Biochemist: The site on this HTH-like domain-containing protein from Actinomycetes mixes glutamates, arginines and exposed hydrophobic side chains. How does an antibody Fv cover such a surface without leaving charges unpartnered?

The target sequence: MSRFQFVADHLHAFEVKWLCALVEVARSSFYAWLAGADGRAAREAADQVLAERIRVVHDEDNTYGAPRITAELNDGVPDGERVNHKRVARVMRSHGIAGYRRRRRENHGG

The starting Fv, numbered sequentially along each chain: VH: QVQLVESGGGLVQPGRSLRLSCAASGFSFRLYYMHWVRQVPGKGLEWVSGIGLTGKTTVYADFVKGRFTIARDNAKNSLFLQMNSLRAEDTALYYCAKALMLSPSTDRTFSVWGQGTTVTVSS VL: AIQMTQSPSSLSASVGDRVTITCRTSQTIYSLLNWYQQKPGKAPKLLIYDASTLYSGVPSRFSGSGYGTDFTLTISSLQPEDFATYFCQQIFSDDVAFGQGTKVEIK

The two are predicted to dock like this:
């Protein structure tokens, strides 16, 4: 797996500049790599950025499911920047993020 | 209504310090990277610094490294810029800006700006 | 550092004119270029990001094009409220830089 693919796969957890420094590549080199990537890779990288924001909301209250997280993401957001809850739900599933309900033992590891 | 309001500017002598504040309202502040951008008379717009969602990651333009510190308080919807060892060339109108964050490349695309606070560094 | 050159530095045009502003970079930035509008005494406003994507709420008379080193902002029919200074911004390098601006004056 390339160092650039590593950066793209971890944008949900860390900011681009930090990841690039970790794997010793320039931020501009990462964007050059993305520009050469197919449309699927670009969409996956955008989903990773969305996942970072989803994790902030979910870490505050892990009972939130996709509808509530979508409401937080769309608070104060113009129509062209809104995310739909189906995309949020899909990104949550792909990152193992779920809204937990009153199940103390299952909630220990987050 | 999405709003960013900067404060803390003023007239100071070279070598002194100022702390700028930016109050955010009308959006989920904690979900956006935030930045400081300044408008320098005769030189135009210059990006100064940016900060990640939780405040743990910070980035700085080379011309302010070691002198300026960006910080955020998500509980208070506030962004800060501590400016130490000020120089005449730091004289500018300082803007608080919100990142767009639709993709990795828009983390430094500024979708909302405040009206700015003026910093004048002069003997 | 990536050099940014806007052309022209200023222009005068009549309401209804087609206005074109260019931004050139010293090396490829792919599509990683934004356009901002700044009216006198006001903060900049985002118009276009990623070279050609119109920001929400921006009138459709604004459009952007380009890839690599040559980029264009076009106002298809200039309106009185378009009197402003326009800035390009590259976001490819770490030091994120703005063009020097193009002042558009209405005759």
């Amino acid at each position: 797996m390339s160092r650039f693919q590593f950066v793209a796969d971890h944008l949900h957890a860390f900011e681009v500049k930090w990841l690039c420094a970790l794997v010793e590549v320039a931020r501009s080199s990462f964007y050059a790599w993305l520009a050469g990537a197919d449309g699927r890779a670009a969409r996956e990288a955008a989903d990773q950025v969305l996942a970072e924001r989803i994790r902030v909301v979910h870490d505050e209250d892990n009972t939130y499911g996709a509808p509530r997280i979508t409401a937080e993401l769309n608070d104060g957001v113009p129509d062209g920047e809104r995310v739909n809850h189906k995309r949020v739900a899909r990104v949550m599933r792909s990152h193992g993020i779920a809204g937990y309900r009153r199940r103390r033992r299952e909630n220990h590891g987050g | 209504q999405v709003q960013l309001v900067e404060s803390g500017g003023g007239l100071v002598q070279p070598g002194r310090s100022l702390r700028l504040s930016c109050a955010a309202s009308g959006f989920s502040f904690r979900l956006y990277y935030m930045h400081w951008v300044r408008q320098v008379p005769g030189k135009g717009l210059e990006w100064v610094s940016g900060i990640g969602l939780t405040g743990k990651t910070t980035v700085y333009a080379d011309f302010v490294k070691g002198r300026f510190t960006i910080a955020r308080d998500n509980a208070k919807n506030s962004l800060f810029l501590q400016m130490n060892s000020l120089r005449a060339e730091d004289t500018a109108l300082y803007y608080c800006a919100k990142a767009l964050m639709l993709s990795p490349s828009t983390d430094r695309t500024f979708s909302v700006w405040g009206q700015g606070t003026t910093v004048t560094v002069s003997s | 550092a990536i050099q940014m050159t806007q052309s022209p530095s200023s222009l005068s045009a009549s309401v209804g004119d087609r206005v074109t502003i260019t931004c050139r970079t010293s090396q490829t930035i792919y599509s990683l270029l934004n356009w901002y509008q700044q009216k006198p005494g006001k903060a900049p406003k985002l118009l276009i990001y990623d070279a050609s994507t119109l920001y929400s709420g921006v009138p459709s008379r604004f459009s952007g094009s380009g890839y690599g080193t040559d980029f264009t902002l076009t106002i298809s029919s200039l309106q009185p409220e378009d009197f402003a200074t326009y800035f390009c911004q590259q976001i490819f390098s770490d030091d994120v830089a703005f063009g020097q601006g193009t002042k558009v004056e209405i005759k």

Structural biologist: We can compare each mutant with the reference, the best design so far. Every structure and change in binding here is computed from predicted interfaces, not measured.

Biochemist: Take heavy-chain p.Met101Ala and p.Pro104Val with light-chain p.Asp94Pro. On the target, the methionine touches Arg53, the aspartate pairs with Lys17, and the proline contacts Leu11, Ala45 and Val49 while its backbone hydrogen-bonds to Tyr31.

Structural biologist: The calculation strongly disfavors this mutant and finds no reliable pose. Altered loop shapes could be responsible, but the mutations cannot be separated.

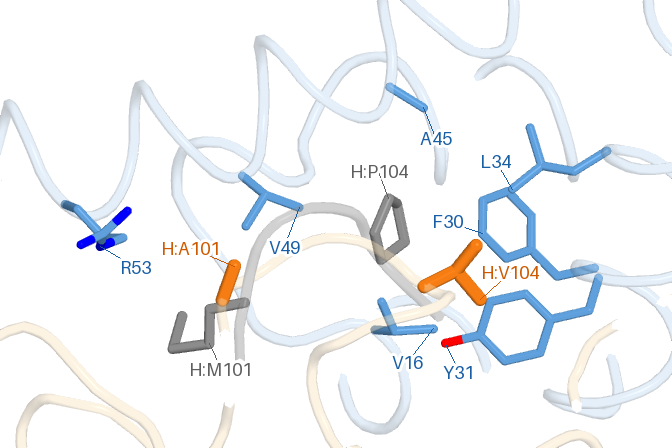
Heavy-chain p.Pro104Val and p.Met101Ala, overlaid on the earlier pose near target Tyr31, Val49 and Arg53, with old side chains gray, new ones orange and target residues blue. Only one of the repeated predictions is pictured each time, with dashes for its possible hydrogen bonds; only those that persist from model to model count as bonds in the text.

Biochemist: What about heavy-chain p.Leu31Tyr with light-chain p.Tyr30Phe and p.Ile91Asp? The leucine contacts target Arg53, Val56, Val57, Glu72 and Leu73, the tyrosine lies against Ala32 and Ala35, and the isoleucine backbone hydrogen-bonds to Arg27.

Structural biologist: The modelled interface deteriorates sharply. The new tyrosine hydrogen-bonds to target Glu72, while heavy-chain Ser28 loses a bond to it. The phenylalanine keeps its contacts, but the aspartate loses the Arg27 bond. Either loss may matter.

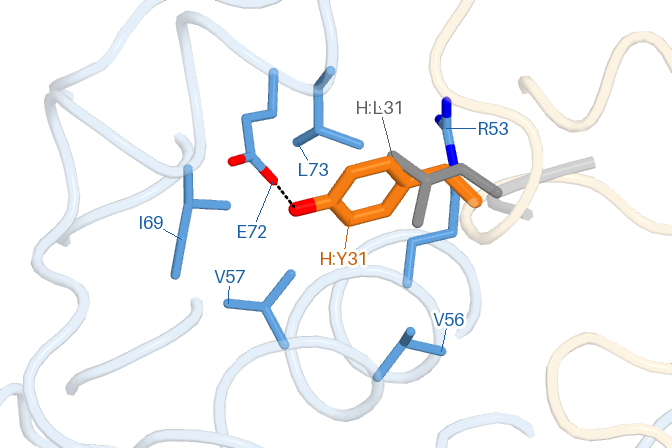
Heavy-chain p.Leu31Tyr beside target Arg53, Val57, Glu72 and Leu73.

Biochemist: And heavy-chain p.Ser28Asn with light-chain p.Phe92Gln and p.Asp94Trp? The serine hydrogen-bonds to target Glu72, the phenylalanine covers target Ser28 and Tyr31, and the aspartate pairs with Lys17.

Structural biologist: This is expected to be a much weaker binder. The pose shifts, the asparagine bonds only to Glu72's backbone, and neither new light-chain residue holds a lasting contact. Losing aromatic packing and a salt bridge together probably hurts.

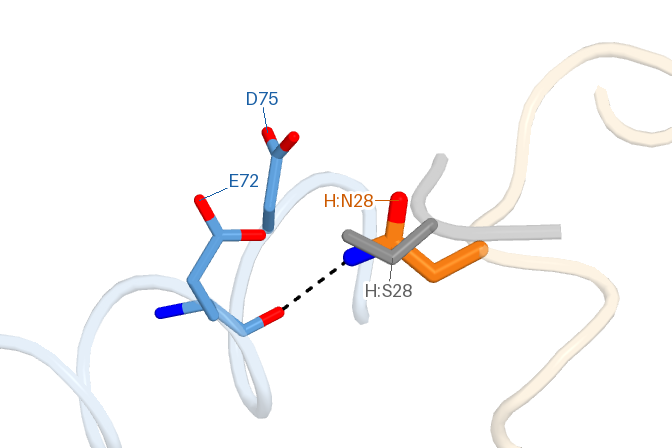
Heavy-chain p.Ser28Asn near target Glu72 and Asp75.

Biochemist: Consider heavy-chain p.Pro104Tyr alone, at the proline touching target Leu11, Ala45 and Val49.

Structural biologist: It is inferior by the score. Tyrosine keeps the backbone bond to target Tyr31 and packs against Tyr31, Leu34, Ala42 and Ala45, but leaves Leu11 and Val49. Proline's compact, rigid ring seems to fit this patch better.

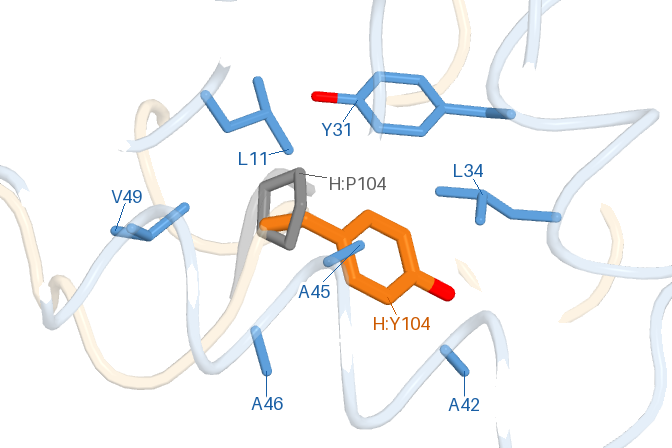
Heavy-chain p.Pro104Tyr among target Leu11, Tyr31, Leu34, Ala45 and Val49.

Biochemist: What of heavy-chain p.Leu31Ser with light-chain p.Leu32Tyr? The first leucine spans the target patch from Arg53 to Leu73, and the second touches target Tyr31.

Structural biologist: The predicted effect is positive, and this becomes the reference. Serine gives up hydrophobic packing but adds a side-chain hydrogen bond to target Arg53. Tyrosine bonds to target Tyr31's backbone and reaches Ala35. Either added polar contact could contribute.

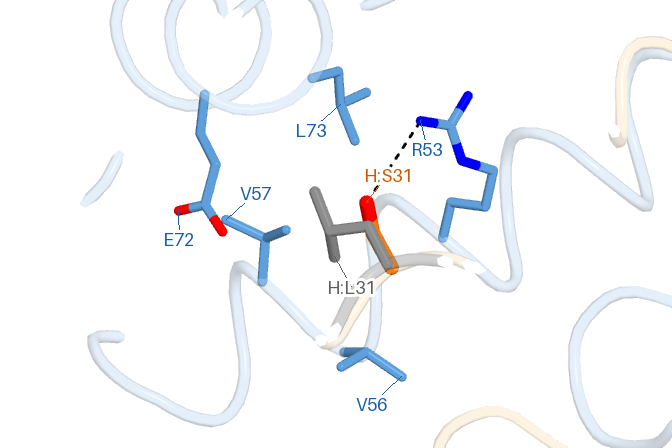
Heavy-chain p.Leu31Ser beside target Arg53, Val56, Val57 and Leu73.

Biochemist: Suppose that tyrosine, resting on target Tyr31 and Ala35, changes again through light-chain p.Tyr32Trp.

Structural biologist: The calculation disfavors it. Tryptophan keeps the backbone bond and adds target Leu34, while heavy-chain Ser31 loses packing against Arg53. The larger ring may nudge the Fv, though the local contacts don't explain the result.

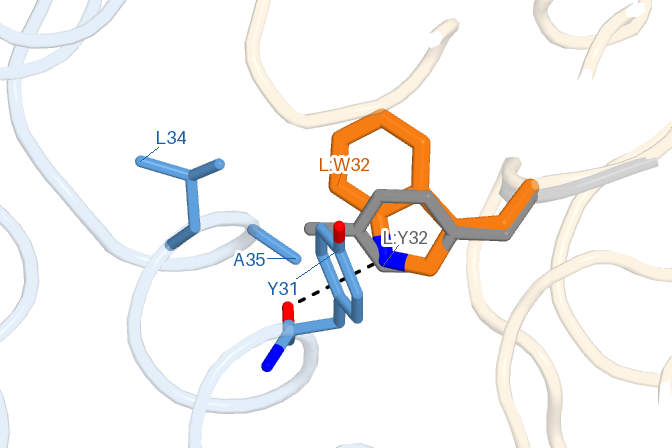
Light-chain p.Tyr32Trp against target Tyr31, Leu34 and Ala35.

Biochemist: How about light-chain p.Ser93Asp, where the serine backbone hydrogen-bonds to target Arg27?

Structural biologist: The modelled interface improves, so this is the new reference. The aspartate only grazes target Arg27 and Ser28, but light-chain Asp94 gains a salt bridge to Arg27, and heavy-chain Thr57 a hydrogen bond to target Glu15. The benefit may be indirect, helped by negative charge near the arginine.

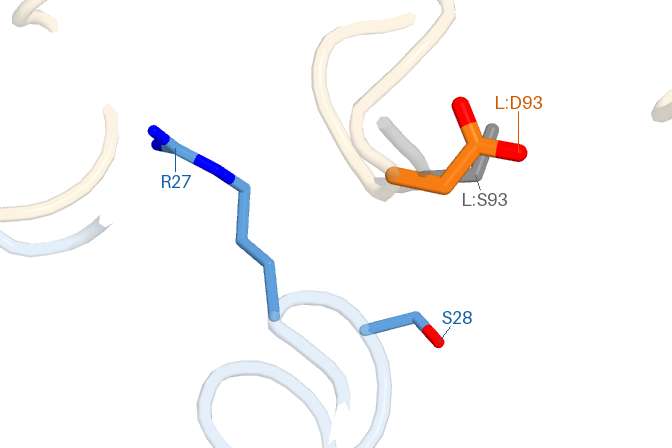
Light-chain p.Ser93Asp near target Arg27 and Ser28.

Biochemist: Now heavy-chain p.Gly26Ala, p.Arg30Lys and p.Tyr32Glu. On the target, the glycine skims Asp75 and Gly76, the arginine bridges Glu60 and Glu72, and the tyrosine packs against and hydrogen-bonds to Arg53.

Structural biologist: The predicted effect is negative. Alanine remains peripheral and lysine keeps the salt bridges. Glutamate pairs with Arg53 but sits near target Glu81, and heavy-chain Ser31 loses a bond to Arg53. Repulsion and lost ring packing may outweigh the new pairing.

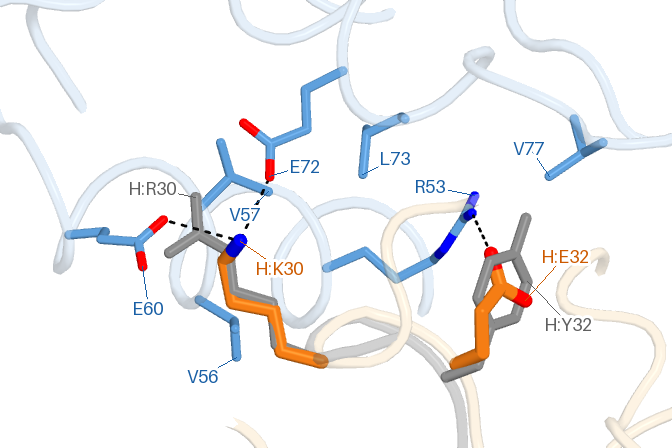
Heavy-chain p.Arg30Lys and p.Tyr32Glu near target Arg53, Glu60 and Glu72.

Biochemist: What happens with heavy-chain p.Ser28Leu, p.Tyr33Phe and p.Thr57His? The old residues hydrogen-bond to target Glu72, Glu52 and Glu15, respectively.

Structural biologist: The mutant is far inferior by the score. Those bonds all disappear. Leucine makes only glancing contact, phenylalanine rests on Glu15, and histidine lies against target Phe14 and Trp18. Stripping hydroxyl partners from the carboxylates is the likely collective cost.

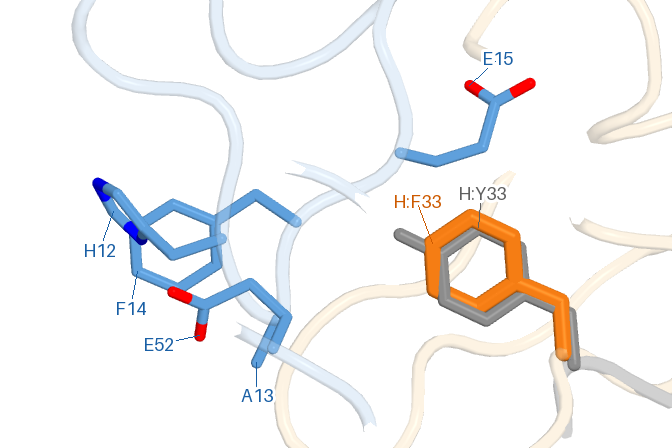
Heavy-chain p.Tyr33Phe near target Phe14, Glu15 and Glu52.

Biochemist: And heavy-chain p.Ser31Leu alone? The serine bonds to target Arg53 through both backbone and side chain.

Structural biologist: A weaker binder is expected. Leucine regains target Val56, Val57 and Leu73 but keeps only the backbone bond. This isolates the serine's contribution, and suggests that its hydroxyl is worth more here than hydrophobic packing.

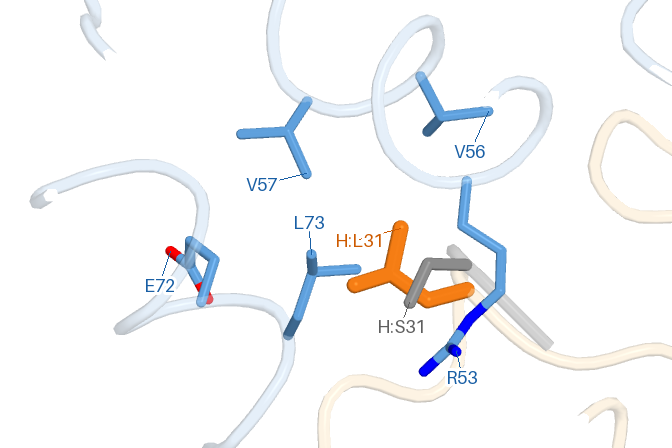
Heavy-chain p.Ser31Leu beside target Arg53, Val56, Val57 and Leu73.

Biochemist: Take heavy-chain p.Tyr33Pro, p.Asp107Pro and p.Arg108Gly. The tyrosine contacts target Glu15 and Glu52, the aspartate pairs with Arg27, and the arginine lies against that same positive residue.

Structural biologist: The modelled interface deteriorates. The prolines touch target Phe14 and Ala13, respectively, and glycine has no stable contact. Relieving the repulsion apparently fails to repay the lost Glu52 hydrogen bond and Arg27 salt bridge, and loop shape may change too.

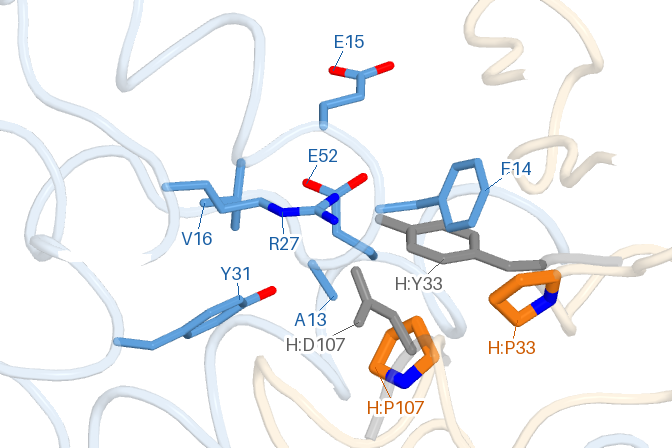
Heavy-chain p.Tyr33Pro and p.Asp107Pro near target Ala13, Phe14, Arg27 and Glu52.

Biochemist: What does heavy-chain p.Arg108Tyr do alone, replacing that arginine beside target Arg27?

Structural biologist: The predicted effect is about neutral, so the reference stays. Tyrosine packs against Arg27 without repulsion and hydrogen-bonds to target Glu15, but heavy-chain Thr57 loses its own Glu15 bond. Gains and losses seem to cancel.

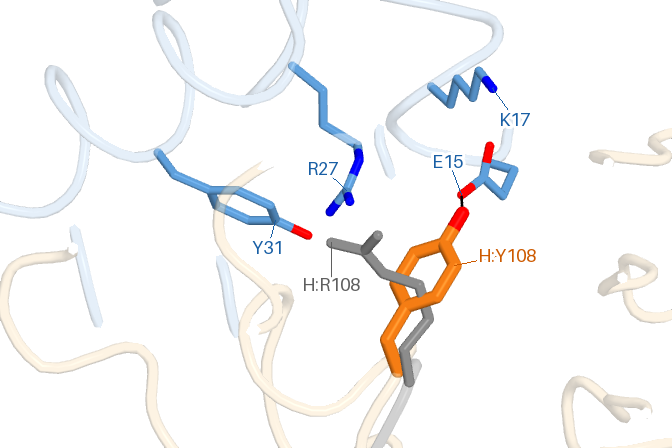
Heavy-chain p.Arg108Tyr near target Glu15 and Arg27.

Biochemist: Consider heavy-chain p.Ser31Leu and p.Thr57Val with light-chain p.Tyr32Ala. The serine hydrogen-bonds to target Arg53, the threonine to Glu15, and the tyrosine to the backbones of Tyr31 and Ala35.

Structural biologist: The calculation disfavors this heavily. Leucine and valine still pack but lack hydroxyls, and alanine loses steady contact. The leucine is unfavorable even alone, and the other lost bonds probably compound that.

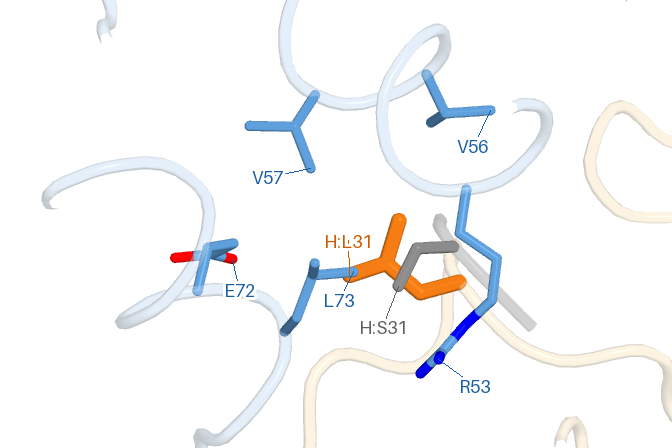
Heavy-chain p.Ser31Leu among target Arg53, Val56, Val57, Glu72 and Leu73.

Biochemist: How about heavy-chain p.Val59Tyr, p.Arg108Tyr and p.Ser111Asp? The valine touches target Lys17, the arginine adjoins Arg27, and the serine brushes Glu81.

Structural biologist: This is superior by the score and becomes the reference. Heavy-chain Tyr59 keeps the Lys17 contact and hydrogen-bonds to target Glu15. The other tyrosine packs against Arg27, while the aspartate makes no persistent contact. Since p.Arg108Tyr alone is neutral, Tyr59 is a plausible contributor, though no mutant isolates it.

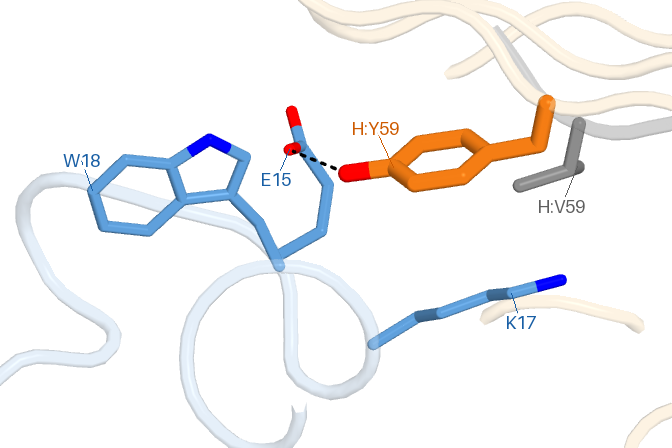
Heavy-chain p.Val59Tyr beside target Glu15, Lys17 and Trp18.

Biochemist: And heavy-chain p.Leu53Phe? The leucine sits against target Glu52, Arg53 and Val56.

Structural biologist: The predicted effect is strongly negative. Phenylalanine touches the same residues, but heavy-chain Ser31, Tyr33 and Thr57 lose packing against target Arg53, Glu52 and Trp18, respectively. The bulkier ring probably props its neighbors away.

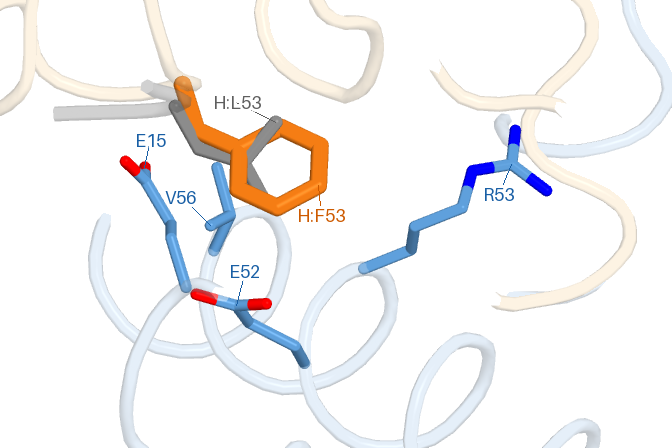
Heavy-chain p.Leu53Phe against target Glu52, Arg53 and Val56.

Biochemist: What of heavy-chain p.Arg30Asn and p.Asp107Ile with light-chain p.Asp94Glu? The arginine bridges target Glu60 and Glu72, the heavy-chain aspartate now just skims Val16 and Tyr31, and the light-chain aspartate touches Lys17 and pairs with Arg27.

Structural biologist: It is expected to be a far weaker binder, with no dependable pose from which to read contacts. Removing the positive charge between the glutamates is one possible cause.

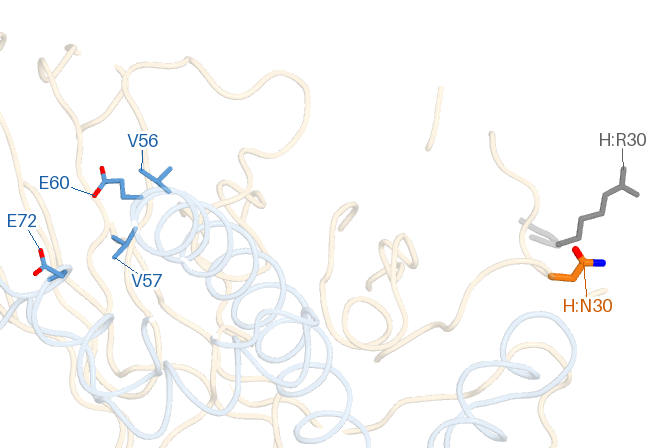
Heavy-chain p.Arg30Asn near target Val56, Glu60 and Glu72.

Biochemist: Which design comes out best?

Structural biologist: The one carrying heavy-chain p.Leu31Ser, p.Val59Tyr, p.Arg108Tyr and p.Ser111Asp with light-chain p.Leu32Tyr and p.Ser93Asp. It is far superior to the start by the score, and its interface is confidently predicted.

Its sequence: VH: QVQLVESGGGLVQPGRSLRLSCAASGFSFRSYYMHWVRQVPGKGLEWVSGIGLTGKTTYYADFVKGRFTIARDNAKNSLFLQMNSLRAEDTALYYCAKALMLSPSTDYTFDVWGQGTTVTVSS VL: AIQMTQSPSSLSASVGDRVTITCRTSQTIYSYLNWYQQKPGKAPKLLIYDASTLYSGVPSRFSGSGYGTDFTLTISSLQPEDFATYFCQQIFDDDVAFGQGTKVEIK

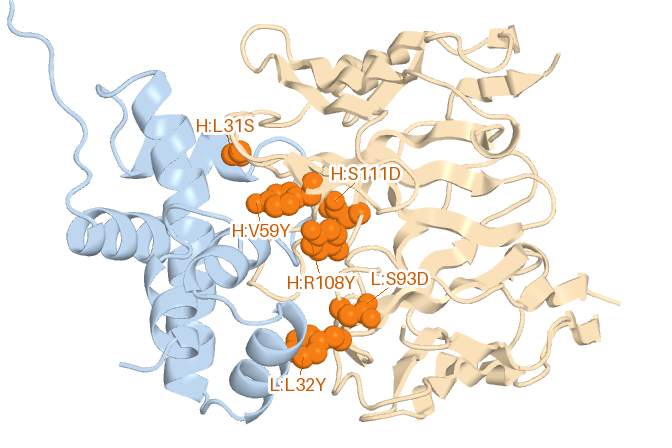
The final complex, with the target pale blue, the binder pale orange and side chains differing from the start as orange spheres.

Biochemist: So what does this target want from a binder?

Structural biologist: The predictions favor hydroxyls facing its charges. On the heavy chain, that means Ser31 and Tyr32 at target Arg53, Ser28 at Glu72, Tyr33 at Glu52, and Thr57 and Tyr59 at Glu15. They also favor a positive heavy-chain residue 30 between target Glu60 and Glu72, and acidic light-chain residues 93 and 94 near target Arg27. Much of this evidence comes from combined mutations.

For packing, they favor close fit: heavy-chain Leu53 against target Val56, heavy-chain Pro104 against target Leu11 and Val49, and light-chain Tyr32 and Phe92 around target Tyr31. They argue against larger rings at heavy-chain 53 and 104 or light-chain 32, and against trading hydrogen-bonding hydroxyls for hydrophobic contact.